# Fitting a helical minibinder to a PAS domain-containing protein

An exposed patch of leucine, phenylalanine, alanine and proline offers a binder few hydrogen bonds, so recognition depends largely on shape. This site on a PAS domain-containing protein from Hyphomicrobiales poses that problem: a 66-residue minibinder must cover nonpolar helices and strands while accommodating the charges among them.

Target sequence: MRYAPGSGPTASTRTRADRDRPRGQMNVIELARAFLDDAPIGIVITDAQPAKPGPIILYANAAFGALTGRDVDGLIGLTPRFMQGRETRRSSLDDFARALAGGDRYHGYLTNYRGDGSKYRVEIDCRPLRGADGQVEHFLSFEREVVRRVGRPASGSAGRYEPTSVSNDLLTAPLRALGAFAVTEGPP

Starting binder sequence: MTKEELKDLVKEFRKLVKELKKSGISDTDSIMKELLKFAKSKLSSEGISEDKIIAIVAFGYIKVMR

Here is the predicted structure of the unmutated complex.
Amino acid sequence: MRYAPGSGPTASTRTRADRDRPRGQMNVIELARAFLDDAPIGIVITDAQPAKPGPIILYANAAFGALTGRDVDGLIGLTPRFMQGRETRRSSLDDFARALAGGDRYHGYLTNYRGDGSKYRVEIDCRPLRGADGQVEHFLSFEREVVRRVGRPASGSAGRYEPTSVSNDLLTAPLRALGAFAVTEGPP
Amino acid sequence: MTKEELKDLVKEFRKLVKELKKSGISDTDSIMKELLKFAKSKLSSEGISEDKIIAIVAFGYIKVMR
Repeated sequence: MRYAPGSGPTASTRTRADRDRPRGQMNVIELARAFLDDAPIGIVITDAQPAKPGPIILYANAAFGALTGRDVDGLIGLTPRFMQGRETRRSSLDDFARALAGGDRYHGYLTNYRGDGSKYRVEIDCRPLRGADGQVEHFLSFEREVVRRVGRPASGSAGRYEPTSVSNDLLTAPLRALGAFAVTEGPP
Repeated sequence: MTKEELKDLVKEFRKLVKELKKSGISDTDSIMKELLKFAKSKLSSEGISEDKIIAIVAFGYIKVMR
């Protein structure tokens, strides 16, 4: 699906909503800012509800900005669909949408488009974060560029072929603890 | 959690990692397990879901092990 041109990404409505947020509840966005702004893997956090036009980006870190070639502040308020294009497979998008609608983990690969229009293949591992009442409050996504070649999936050592500037040792244990990028063959 | 509570948690994670390394525990999986154990004991009674606790620990690990 094409982006909706003209939806300004700079709209900020956080002032009143931030003041009214329940106190004492974990604020995952503040957690991400405290821990992940400079983490060497792309991280995106979205809302889950209520019925808006798809999940809306609430947080993206610097590594995601580098991955996508986009200004992360300009991404706040957009749906991730803005990165899709002609070569993004419909079936992958349908699988992703189905997982989000069911509140399920999605692990898969998409062709996305950087800010300059060039394409890249991204591995996405997106999972729900639920509140105490069991409802999905956010989706948390880890994203990294991949090349489809002879390399193995990351196996606790170096990731793929071009592990970029990321320290694989730093990320191995925490990603394993989250089950992120785990070699799973399909949905549970 | 407030910003101040998050800062305190980061300090406690750094302290625990230092103590673990001092006692001879330096492998990453063991450090993750001990951070998970600590975070569960501290946060489960505050109504924070297991998924969020695991996320907190993974995020904290990335922060303190840089």

All structures and outcomes here come from computation, not experiment.

Initially, binder L6, V10 and F59 cover the target helix bearing L31 and F35, while binder M32, A58, Y61 and I62 gather around target P174. Each variant is compared with the parent sequence, the best design up to that point.

## K3→Q

K3→Q is predicted to be tolerated. Neither lysine nor glutamine at this helix 1 position contacts the target steadily, so the charge appears dispensable. The parent sequence stays.

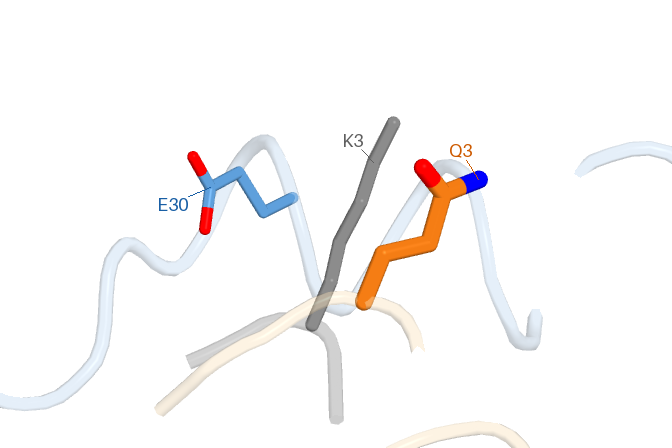
K3→Q beside target E30, with the old side chain gray, the new one orange and target residues blue. These views use one predicted model apiece and draw its polar contacts as dashes; only those that persist from model to model count as bonds in the text.

## R66→Y

Predicted affinity is essentially unchanged by R66→Y. The C-terminal arginine forms a salt bridge and a backbone hydrogen bond with target D38; tyrosine instead lies against target P40 and V166. Nonpolar contact may offset the lost polar bonds. The substitution is not retained.

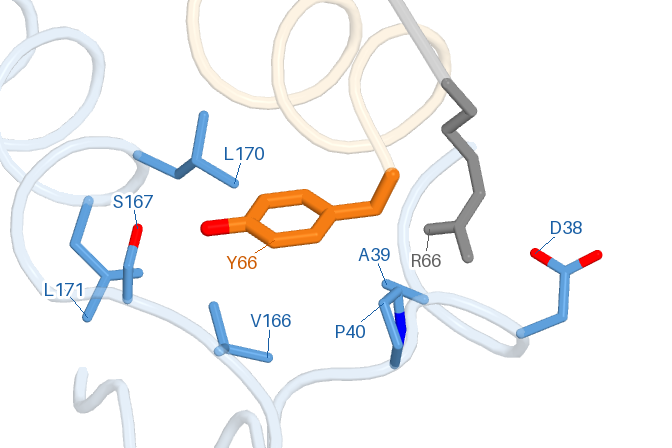
R66→Y with target D38, P40, V166 and L170.

## V10→L and A58→G

Together, V10→L and A58→G are predicted to impair binding, and no reliable complex emerges. In the parent sequence, V10 meets target F35, and A58 in helix 3 meets target P174 and L178. Leucine could crowd the first contact, while glycine removes a methyl group and may loosen the helix. Their effects cannot be separated, and both are discarded.

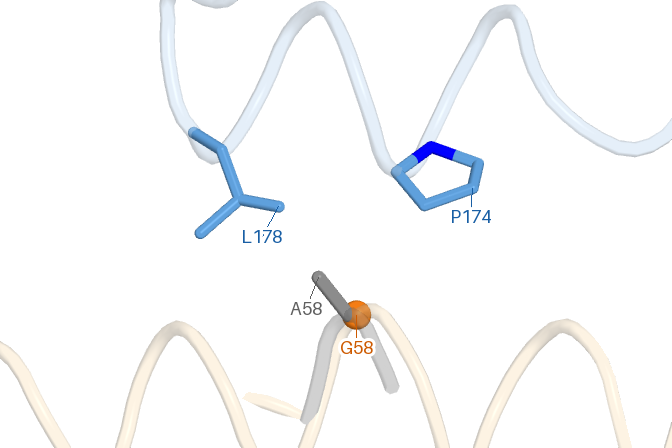
A58→G with target P174 and L178.

## K3→R and M32→E

Predicted affinity decreases with K3→R and M32→E, leaving the binder's placement uncertain. K3 has no steady partner, whereas M32 in helix 2 covers target A173, P174 and A177. Burying a carboxylate there is the likelier problem, although it is not tested alone. Neither substitution is kept.

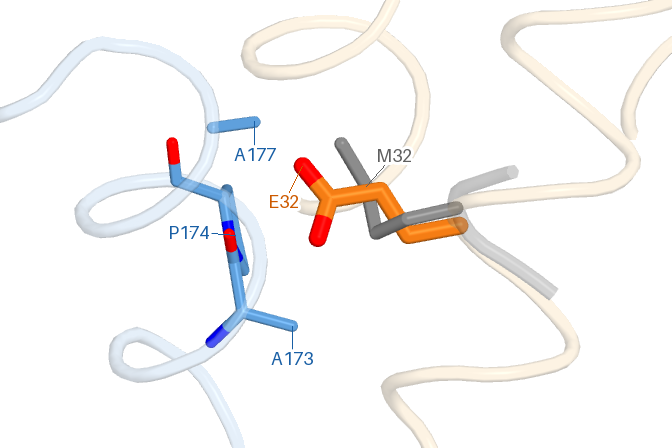
M32→E with target A173, P174 and A177.

## M32→F and R66→N

The combination of M32→F and R66→N is predicted to be advantageous. Phenylalanine covers the same target A173, P174 and A177, where a flat ring may suit the small side chains. Asparagine gives up the salt bridge to target D38, keeps the backbone hydrogen bond and touches target L170.

Elsewhere, binder E5 gains a salt bridge to target R21, while binder S49 and K52 lose their bonds to target R130 and E137. Neither substitution can be credited alone; both enter the parent sequence.

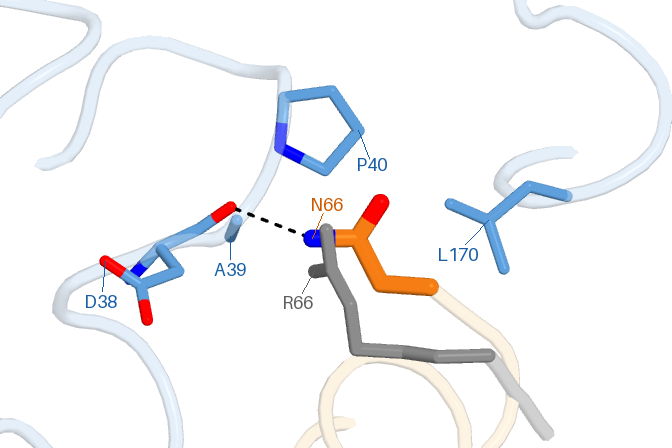
R66→N with target D38, A39, P40 and L170.

## L9→F

L9→F is predicted to improve binding. In helix 1, leucine grazes target F35, and phenylalanine only brushes target Y3. The binder shifts, however, restoring the S49 hydrogen bond to the target R130 backbone and the K52 salt bridge to target E137. Binder M1 settles against target N27, while N66 loses its hydrogen bond. The benefit may therefore come from repositioning. F9 is carried forward.

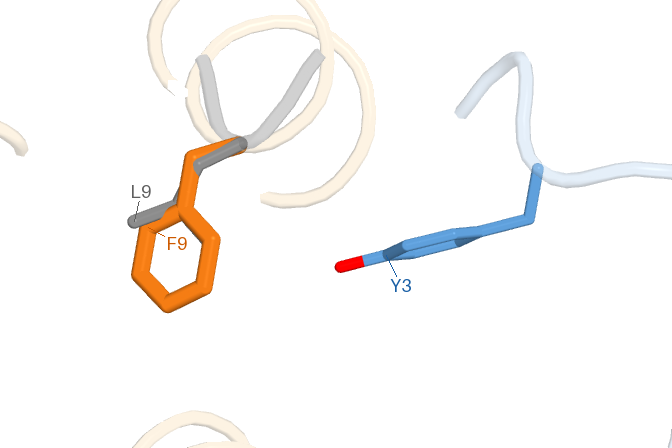
L9→F near target Y3, with the old binder superimposed on the new pose.

## E12→Q and K40→V

With E12→Q and K40→V, predicted affinity decreases sharply. E12 in helix 1 only skims target Y3, and neither K40 in helix 2 nor either replacement has a steady target contact. Binder M1 loses target N27, and binder F59 loses target I45. Valine's poor helix propensity might disturb the fold, but local contacts do not explain the result. The parent sequence is unchanged.

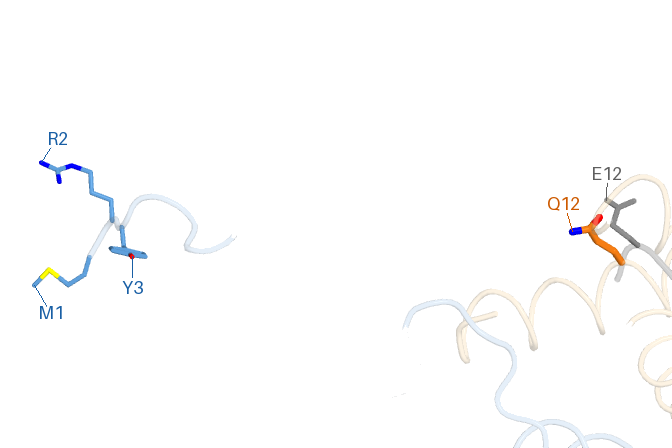
E12→Q with target M1, R2 and Y3.

## F59→W

F59→W is predicted to be severely damaging. From helix 3, phenylalanine reaches into a pocket of target L31, A32, L36, I45 and L140. Tryptophan adds target V28 and F35 but misses I45, and the binder shifts, breaking the polar bonds of S49 and K52. The larger ring apparently cannot seat in the same way, and F59 remains.

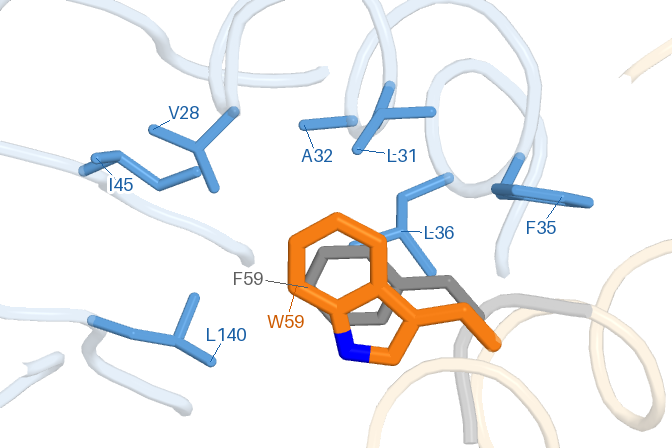
F59→W among target V28, L31, A32, F35, L36, I45 and L140.

## F59→M

Predicted affinity also decreases steeply with F59→M. Methionine keeps most pocket contacts and adds target F35, but it too misses I45 and shifts the binder. Since both a larger ring and a flexible chain fare poorly, the pocket probably selects for shape as well as hydrophobicity. The parent sequence keeps phenylalanine.

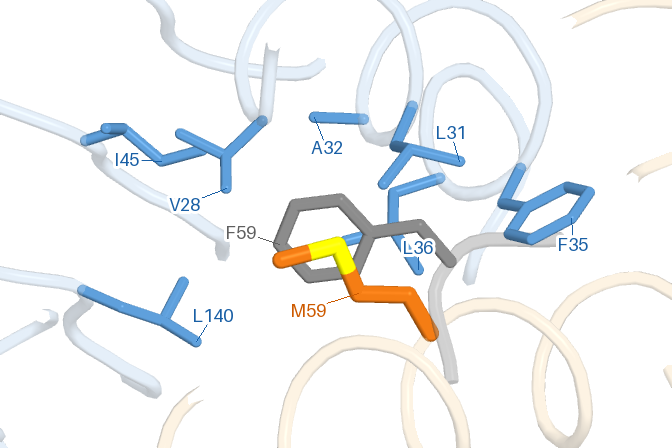
F59→M among target L31, A32, F35, L36, I45 and L140.

## A58→V

A58→V is predicted to impair binding. Valine still touches target P174 and L178, but its binder neighbors lose contacts: I54 with target A177, and I62 with target P174. The branched side chain may wedge the helices apart. Alanine stays, perhaps offering a balance between valine's bulk and the flexibility of the glycine tried earlier.

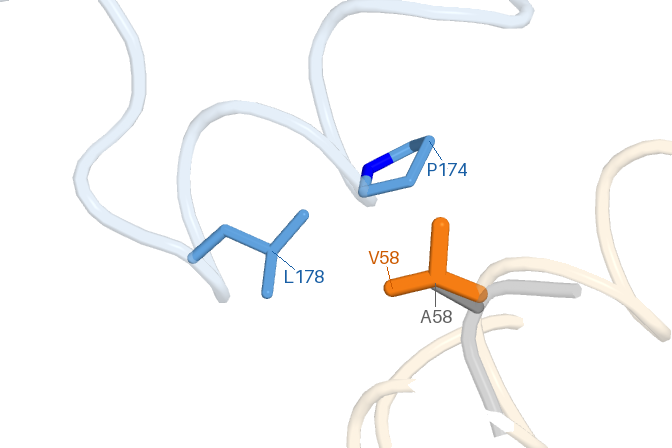
A58→V with target P174 and L178.

## D51→S

D51→S causes a large decrease in predicted affinity, and the complex can no longer be modelled reliably. The aspartate in helix 3 makes only glancing contact with target P128, L129 and R130. Its charge might complement R130 or stabilize the start of its own helix, but the contacts establish neither. D51 is retained.

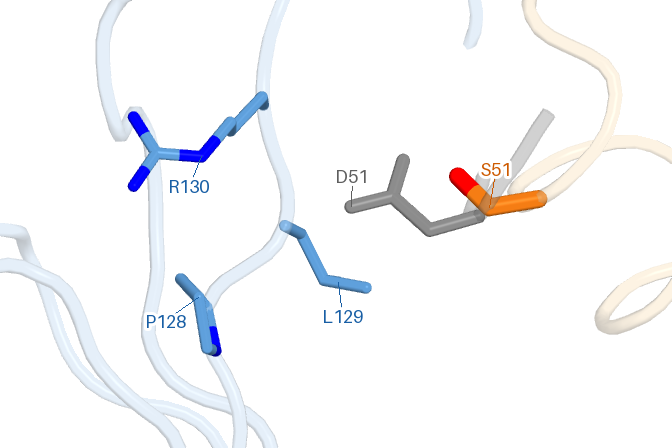
D51→S with target P128, L129 and R130.

## M1→N

M1→N is predicted to be tolerated. The N-terminal methionine rests on target N27 and hydrogen-bonds to it through its backbone; asparagine has no steady partner. As the binder shifts, its T2, F9 and E46 gain contacts with target E30, M26 and G24, respectively, possibly offsetting losses at binder M1, L6 and A58. The parent sequence stands.

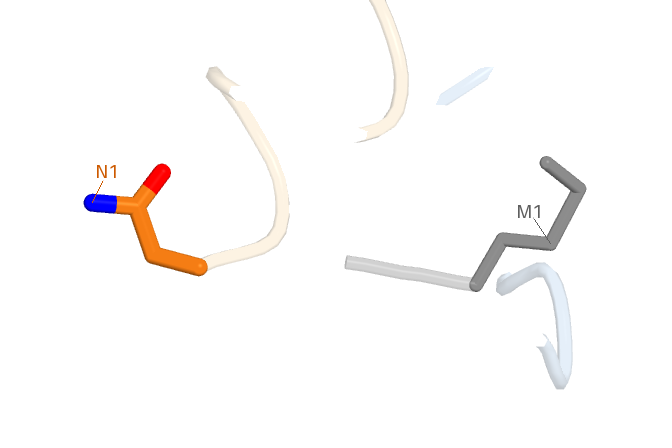
M1→N, with the old binder superimposed on the new pose and no target residue close enough to draw.

## E46→R

The charge reversal E46→R is predicted to impair binding greatly. Neither side chain at this helix 2 position contacts the target steadily, yet binder M1 loses target N27 and binder F59 loses target I45. Altered electrostatics could be responsible, though no direct contact shows this. E46 is kept.

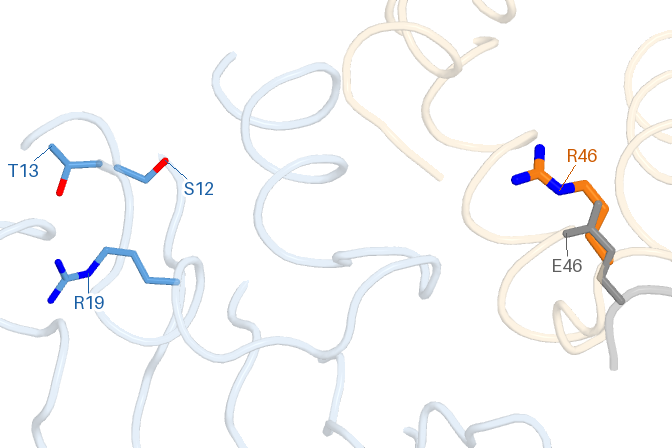
E46→R with target S12, T13 and R19.

## K42→Y and Y61→W

K42→Y and Y61→W are together predicted to be highly damaging, and no dependable binding mode is found. In the parent sequence, K42 in helix 2 lies against target Y3, and Y61 in helix 3 covers target L170 and P174. Either bulkier replacement could obstruct packing, and both are dropped.

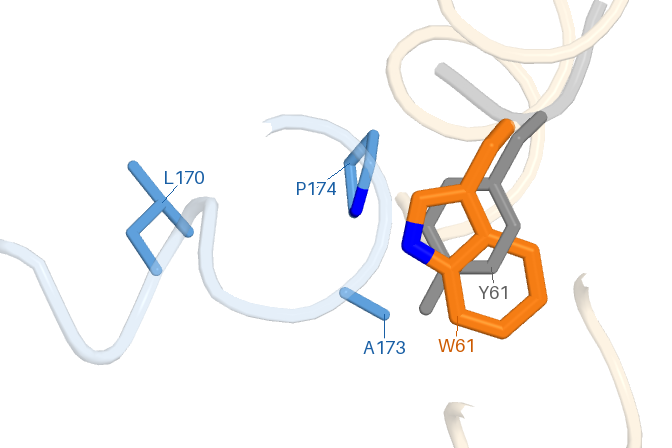
Y61→W with target L170, A173 and P174.

## T28→P

Predicted affinity increases with T28→P. Threonine and proline alike barely reach target A173, so contacts do not account for the gain. Proline can suit the first turn of a helix and may steady helix 2 ahead of D29 and F32. It joins the parent sequence.

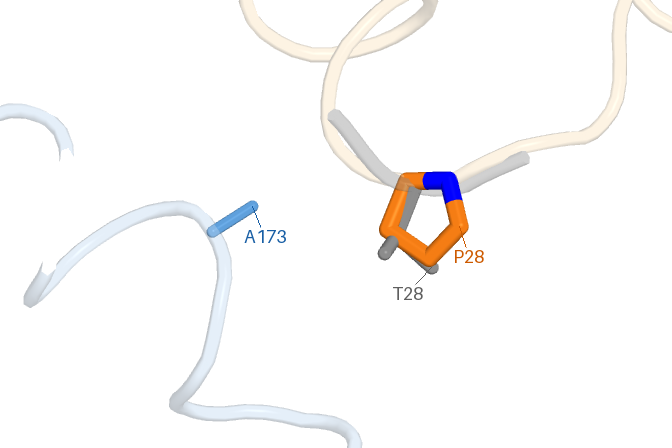
T28→P beside target A173.

## What the predictions favor

The best design combines L9→F, T28→P, M32→F and R66→N. Its interface is modelled with confidence, and its predicted binding is far better than that of the starting binder.

Final binder sequence: MTKEELKDFVKEFRKLVKELKKSGISDPDSIFKELLKFAKSKLSSEGISEDKIIAIVAFGYIKVMN

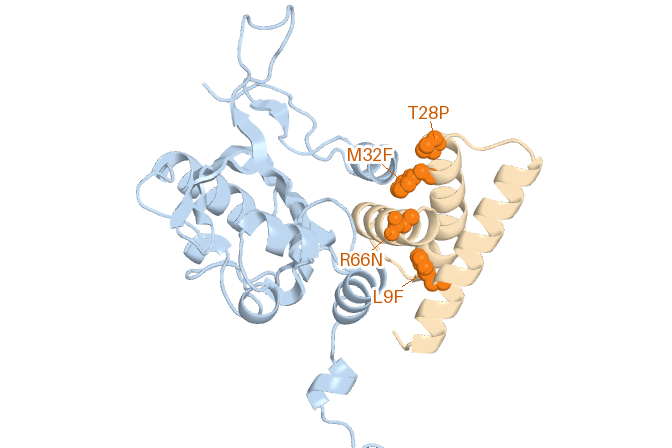
The final complex, with the target pale blue, the binder pale orange and side chains that differ from the start shown as orange spheres.

The predictions favor close nonpolar fit in two regions. In one, binder F59 fills the pocket reaching target I45, while L6, F9 and V10 cover target F35. In the other, the target helix around P174 accepts a hydrophobic residue such as phenylalanine at binder position 32, a small alanine at 58, and Y61 and I62 alongside, with proline favored nearby at 28.

Around these patches, binder D29 pairs with target R176, K52 with target E137, and S49 with the target R130 backbone. Binder positions 1, 3 and 66 tolerate the changes tested, whereas the acidic E46 and D51 are best preserved despite their sparse contacts. The predictions argue against tryptophan or methionine at 59, valine at 58 and, less certainly because they come from paired substitutions, glycine at 58, glutamate at 32 and tryptophan at 61.